Client: My target is an antitoxin SocA-like Panacea domain-containing protein from Burkholderiales: MAYDAKAVANYFLDKAESSGTTLTPMKLQKLVFFAHGWHLGLNDEPLISDPIEAWQFGPVVPSLYHEFKHERAGAITGRATELDLEDFEYQVPAVRNDDIGVKKLMDSVWNTYGKLTAVQLSNLTHLPNSPWDLARKKYDGDMRSVPIDDDLIRTYFRQEAEKNRAKRAAAA

My starting design is a 73-residue minibinder: DDDDYEEFKKEIFELAIKLLRKALKKFKKIPDPEERKFAARNKIAQLAEEMILYGAEKYVDEFLKIAFKEMDN

Here is the predicted structure of the unmutated complex.
Amino acid sequence: MAYDAKAVANYFLDKAESSGTTLTPMKLQKLVFFAHGWHLGLNDEPLISDPIEAWQFGPVVPSLYHEFKHERAGAITGRATELDLEDFEYQVPAVRNDDIGVKKLMDSVWNTYGKLTAVQLSNLTHLPNSPWDLARKKYDGDMRSVPIDDDLIRTYFRQEAEKNRAKRAAAA
Amino acid sequence: DDDDYEEFKKEIFELAIKLLRKALKKFKKIPDPEERKFAARNKIAQLAEEMILYGAEKYVDEFLKIAFKEMDN
Repeated sequence: MAYDAKAVANYFLDKAESSGTTLTPMKLQKLVFFAHGWHLGLNDEPLISDPIEAWQFGPVVPSLYHEFKHERAGAITGRATELDLEDFEYQVPAVRNDDIGVKKLMDSVWNTYGKLTAVQLSNLTHLPNSPWDLARKKYDGDMRSVPIDDDLIRTYFRQEAEKNRAKRAAAA
Repeated sequence: DDDDYEEFKKEIFELAIKLLRKALKKFKKIPDPEERKFAARNKIAQLAEEMILYGAEKYVDEFLKIAFKEMDN
């Protein structure tokens, strides 16, 4: 149903490589977050199955944090892996080749956000009433991490989609 | 912009210090000194990890020096 976040992360790492650029762990985190958010808002289904949390400086997928924290703030040169329990070999999770709808979504996310700086992406996740902002307000602001429910994410990105449609209608 | 990114890193560092000081003030209300030290060390580690994720790694050594000094006060 939903993908492992590592599969979605690997898709963006492949896009970066084919585009002659690299991604830091921070930027990868934001791309995966926005892909999940737009998928929820446009298609009403989660893209990733992994939990997303509101950390003190922004939204984080903890499984991806742990996978890539050894890169620190540098460029990621490898891919996320997962242990296959059937053969006990590490595999590289991937978005299925025939999942055209998800690939179109992720290509759109790449085209929209891929050229933005990590600072610009971080600022977008901190906007008032963003999923991160709302999650932090529900809990004590001193906690390291709090959950960001898919319902918060869905509501926000659905509203953003409606605003974009309204803007196009007004300009016409 | 390289200057905007360097300013962002410094802002992350300053925010980490602010959050640390707020947490340490709260932890002073914990009666058990060992529990208090444990809470402080956990918070320091959490903030340092997040600083690194957000690109402020160059400030981590300075952050840790300040944090351990203030934890022992």

How does it sit?

Consultant: All structures here are predicted, and every verdict on binding is computed from them rather than measured. On the binder's first helix, Phe8 meets target Met26, Val119 and Ser122, while Ile12 and Leu15 cover target Phe57. On the second, Glu50 hydrogen-bonds to the backbone of target Gln56 and Phe57, Leu53 rests against target Pro25, Trp55 and Tyr65, and Tyr54 touches target Met26, Lys30 and Phe57. Binder Glu49 and Glu57 form salt bridges with target Arg144 and Arg72, respectively.

Client: What happens with L15F and L53I?

Consultant: This variant is predicted to bind far better and becomes the reference. The larger Phe15 keeps target Phe57 and reaches Val119, Ser122 and Asn123, while Ile53 retains only target Tyr65. The whole pose shifts too, so neither mutation can take the credit alone.

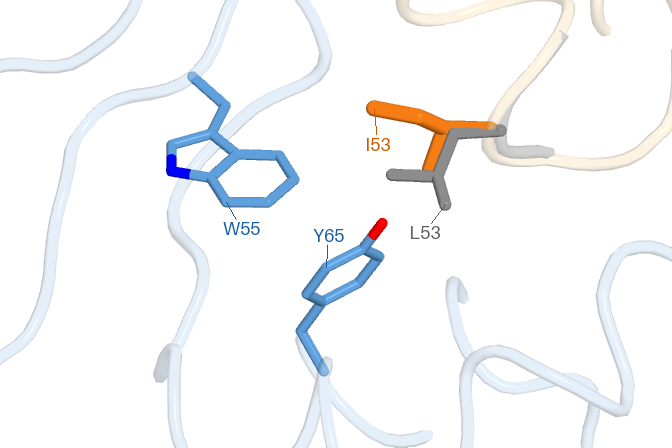
L53I beside target Trp55 and Tyr65, with the old binder overlaid on the new pose, the old side chain gray, the new orange and target residues blue. Only one of the repeated predictions is pictured each time, with dashes for its possible hydrogen bonds; a bond that most other predictions lack is treated as absent in the text.

Client: And I12V with F15T?

Consultant: Expect a far weaker binder, with no reliable predicted placement. In the reference, these first-helix residues cover a patch including target Met26, Phe57 and Val119. Shrinking both probably removes too much hydrophobic surface.

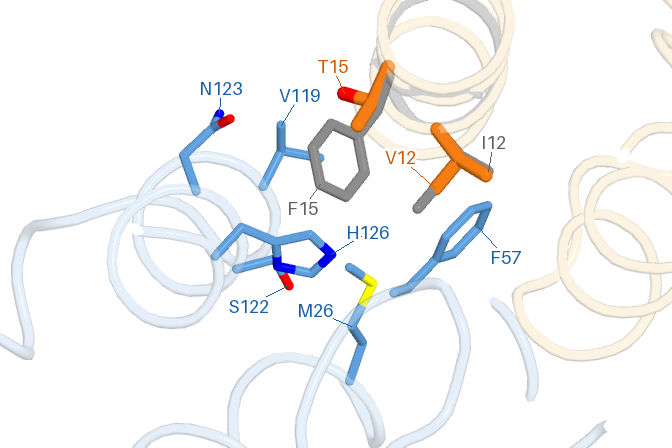
I12V and F15T overlaid on the earlier pose, near target Met26, Phe57 and Val119.

Client: How does E50D fare?

Consultant: It is predicted to bind far worse. Asp50 keeps the hydrogen bond to target Gln56's backbone and gains a salt bridge with Arg144, but loses the target's Phe57 backbone bond and Trp55 contact. The charge is unchanged, so glutamate's extra reach seems to matter.

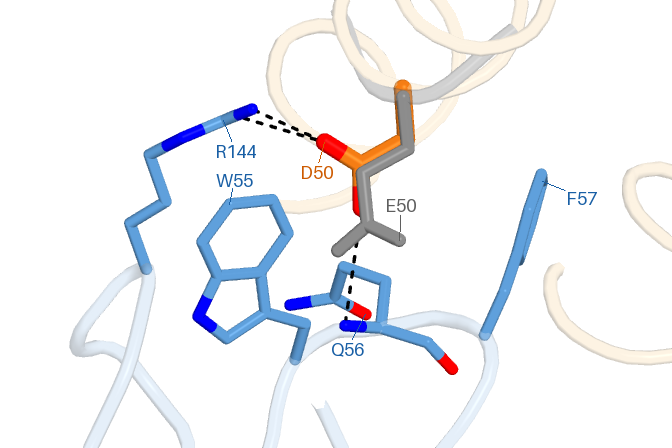
E50D with target Trp55, Gln56, Phe57 and Arg144.

Client: What about K9R and L47K?

Consultant: The pair underperforms badly in silico, and its docking is uncertain. In the reference, Lys9 touches target Ala73, and Leu47 lies against target Gln56 and Phe57. A charge beside that aromatic ring may be costly, though the two effects cannot be separated.

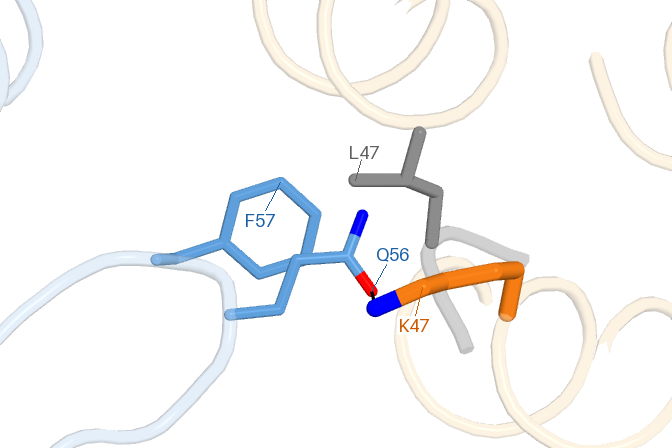
L47K beside target Gln56 and Phe57.

Client: F15S together with I53F?

Consultant: These are predicted to be severely damaging, leaving no trustworthy pose. Serine presumably gives up the binder's cover over target Phe57 and Val119, while Phe53 might crowd target Tyr65.

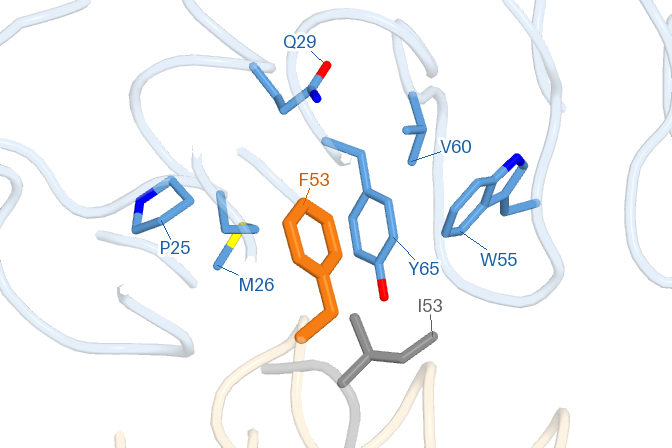
I53F among target Pro25, Met26, Trp55 and Tyr65.

Client: And I12Y with E50W?

Consultant: Predicted binding is much worse, again without a dependable placement. Tryptophan cannot accept the target's backbone hydrogen bonds as Glu50 can, and Tyr12 may be too bulky beside target Met26 and Phe57.

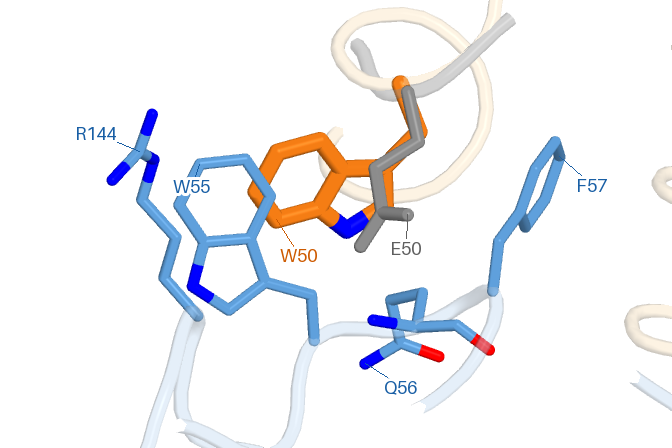
E50W near target Trp55, Gln56, Phe57 and Arg144.

Client: What does Y54W do?

Consultant: It is expected to make a stronger binder, and it carries forward. In the reference, Tyr54 touches target Met26 and Phe57 and shares a backbone hydrogen bond with Ala73. Trp54 gives up that bond but adds target Pro25, Gln29, Trp55, Val60 and Tyr65. Its larger ring appears to fill this mostly hydrophobic pocket more completely.

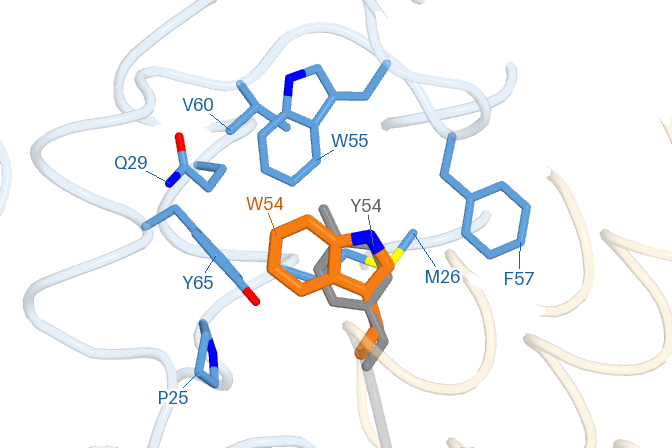
Y54W among target Pro25, Met26, Gln29, Trp55, Phe57, Val60 and Tyr65.

Client: How about Y5E and Q46N?

Consultant: Together they outperform the reference in silico and replace it. Asn46, on the second helix, trades a hydrogen bond to target Gln56 for one to Asp142's side chain, keeping its bond to that residue's backbone. Glu5 retains target Ala73 but loses Gly74 and Ala75. The shorter amide may suit target Asp142, although its effect is not isolated.

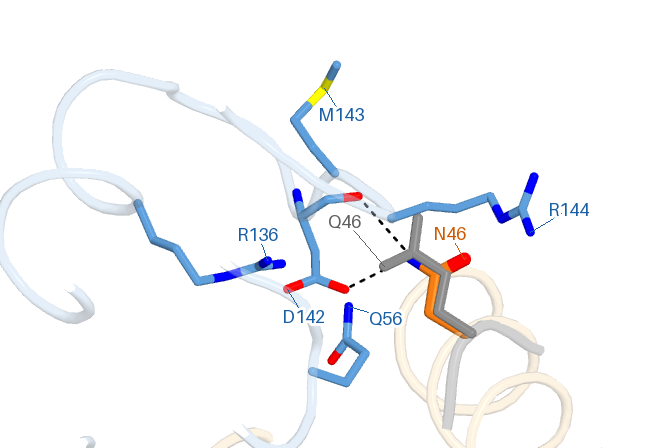
Q46N with target Gln56, Asp142 and Arg144.

Client: What comes of I53L with G55E?

Consultant: This variant is predicted to bind worse. Leu53 keeps target Trp55 and Tyr65, and Glu55, in a binder loop, gains a hydrogen bond to target Ala73's backbone. However, binder Ile52 and Glu57 lose their links to target Arg72. Perhaps the loop needs glycine's flexibility.

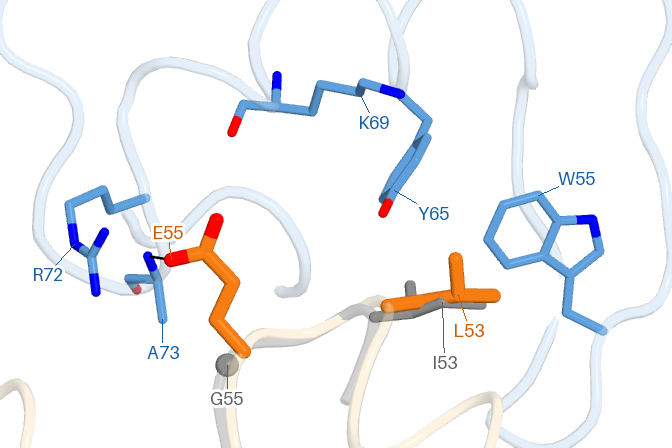
I53L and G55E near target Trp55, Tyr65, Arg72 and Ala73.

Client: And F15L alone?

Consultant: It is predicted to be tolerated, with little change, so the reference stays. Leu15 holds target Phe57 and Val119 while releasing Ser122, Asn123 and His126. Covering the hydrophobic part of this patch seems sufficient here.

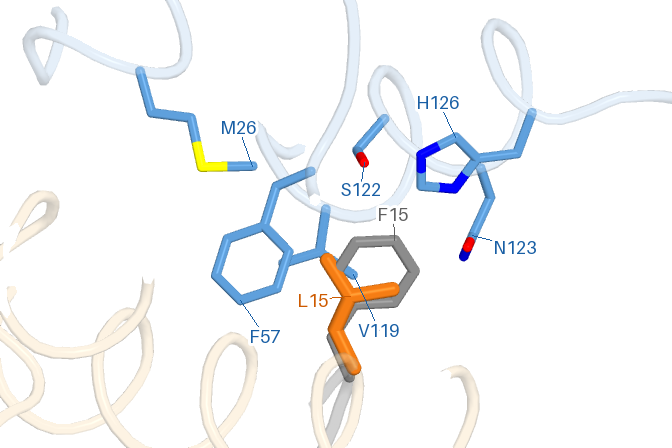
F15L beside target Phe57, Val119, Ser122, Asn123 and His126.

Client: What about K9I and L47W?

Consultant: A weaker binder is expected. Ile9 still touches target Ala73, and Trp47 adds a hydrogen bond to target Gln56. But binder Lys43 loses its own bond to Gln56 and its packing against target Asp142, and binder Ala16 leaves target Phe57. The bulky tryptophan may disturb its neighbors.

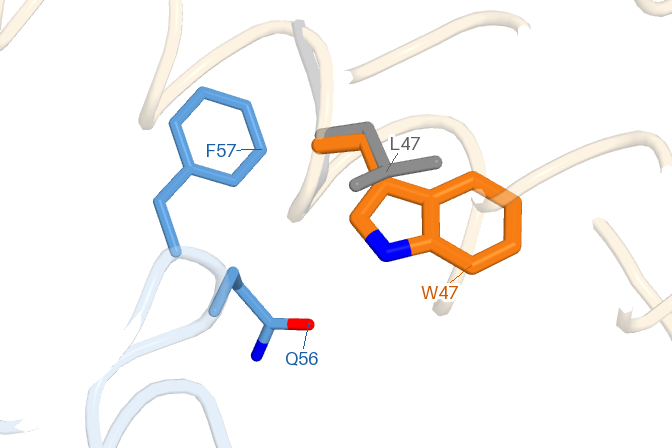
L47W next to target Gln56 and Phe57.

Client: Does E5K change anything?

Consultant: Predicted binding is about the same, and Glu5 stays. Lys5 touches target Gly74 instead of Ala73. Since reversing the charge does so little, this position is probably peripheral.

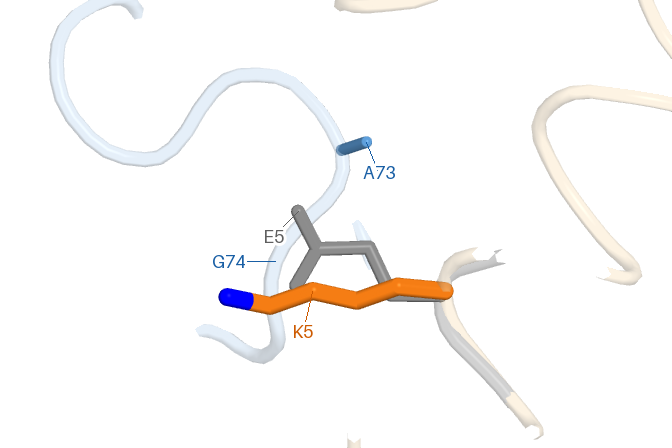
E5K beside target Ala73 and Gly74.

Client: And E5F with E50M?

Consultant: That combination is predicted to be highly damaging. Phe5 touches more of the target, and Met50 still lies against target Trp55, Gln56 and Phe57, but the hydrogen bonds to their backbone disappear. Together with E50D, this suggests that packing cannot replace a well-placed carboxylate.

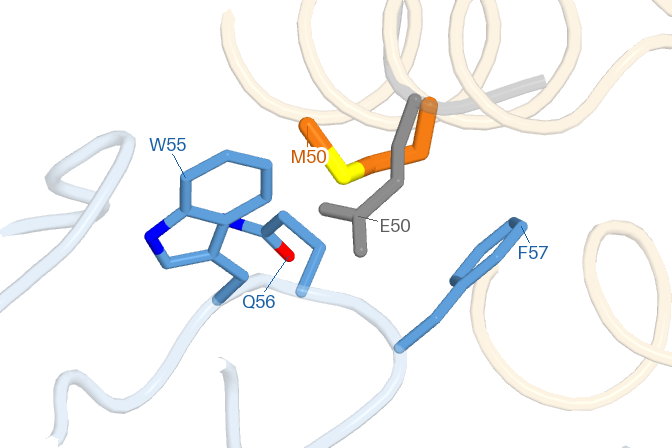
E50M with target Trp55, Gln56 and Phe57.

Client: How do K43F and W54Y compare?

Consultant: They underperform in silico. Phe43 loses the lysine's hydrogen bond to target Gln56 and salt bridge with Asp142. Tyr54 no longer reaches target Pro25, Trp55, Val60 or Tyr65. Either loss could explain the decline.

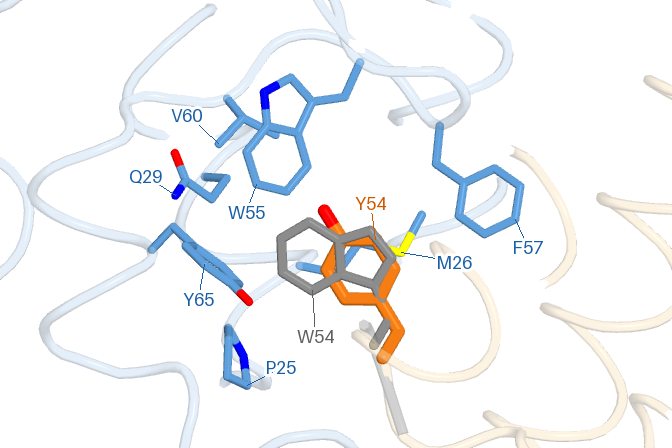
W54Y among target Pro25, Met26, Trp55, Phe57, Val60 and Tyr65.

Client: What about I53L by itself?

Consultant: It comes out level in silico, so Ile53 remains. Leucine keeps target Trp55 and Tyr65 and adds a backbone hydrogen bond to the latter. This points to G55E as the likely problem in the earlier pair.

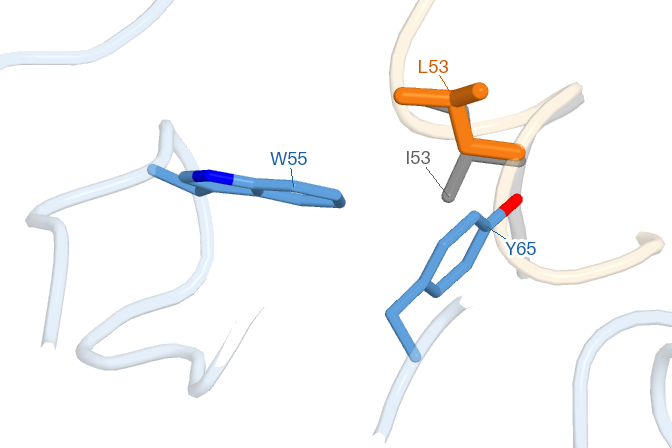
I53L beside target Trp55 and Tyr65.

Client: And I12L with I53D?

Consultant: The pair is predicted to be tolerated, without displacing the reference. Leu12 keeps target Met26 and Phe57 and adds Val119. Asp53 loses target Trp55 but keeps Tyr65 and forms a salt bridge with Arg144, which may offset the lost hydrophobic contact.

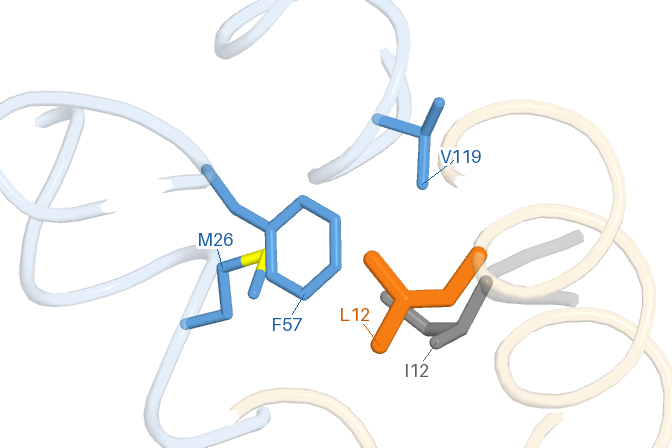
I12L with target Met26, Phe57 and Val119.

Client: What happens with N46Q and W54Y?

Consultant: The variant is expected to be a weaker binder. Gln46 regains a hydrogen bond to target Gln56 but loses the one to Asp142's side chain, while Tyr54 leaves much of the pocket untouched. That fits the earlier gain from tryptophan, though position 46's share remains unclear.

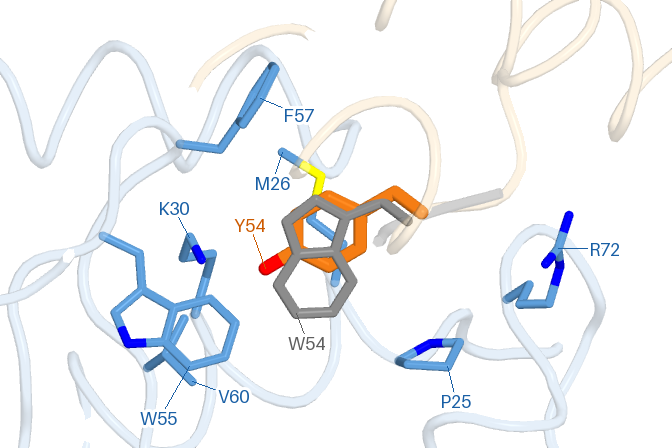
W54Y near target Pro25, Met26, Trp55, Phe57 and Val60.

Client: Which design is best overall?

Consultant: The one carrying Y5E, L15F, Q46N, L53I and Y54W. It is predicted to bind far better than the start, with a confidently modelled interface: DDDDEEEFKKEIFEFAIKLLRKALKKFKKIPDPEERKFAARNKIANLAEEMIIWGAEKYVDEFLKIAFKEMDN

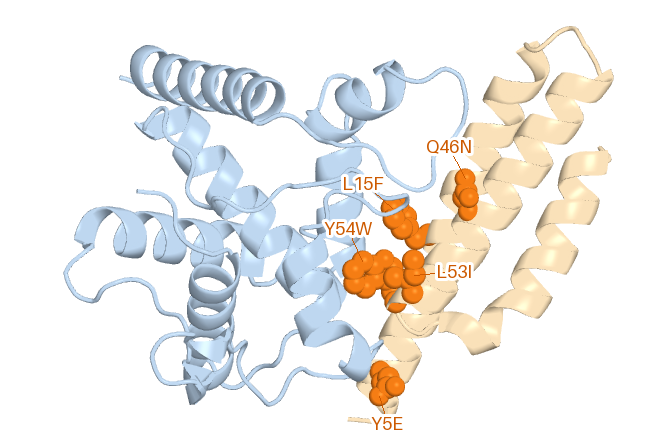
The final complex, with the target pale blue, the binder pale orange and side chains that differ from the start as orange spheres.

Client: So what does this target want from a binder?

Consultant: The predictions favor hydrophobic cover around target Phe57, supported by well-placed polar groups. On the binder, that means glutamate at 50 to reach the backbone of target Gln56 and Phe57, and tryptophan at 54 to fill the neighboring pocket. Isoleucine or leucine suits 12, and phenylalanine or leucine suits 15. Lys43 and Asn46 appear useful against target Asp142, though neither is changed alone. Positions 5 and 53 allow some variety.

The predictions argue against shortening Glu50 or returning to tyrosine at 54. With less certainty, because the mutations come in pairs, they also disfavor losing the carboxylate at 50, small polar residues at 15, valine or tyrosine at 12, lysine or tryptophan at 47, phenylalanine at 53 and glutamate in place of the loop's Gly55.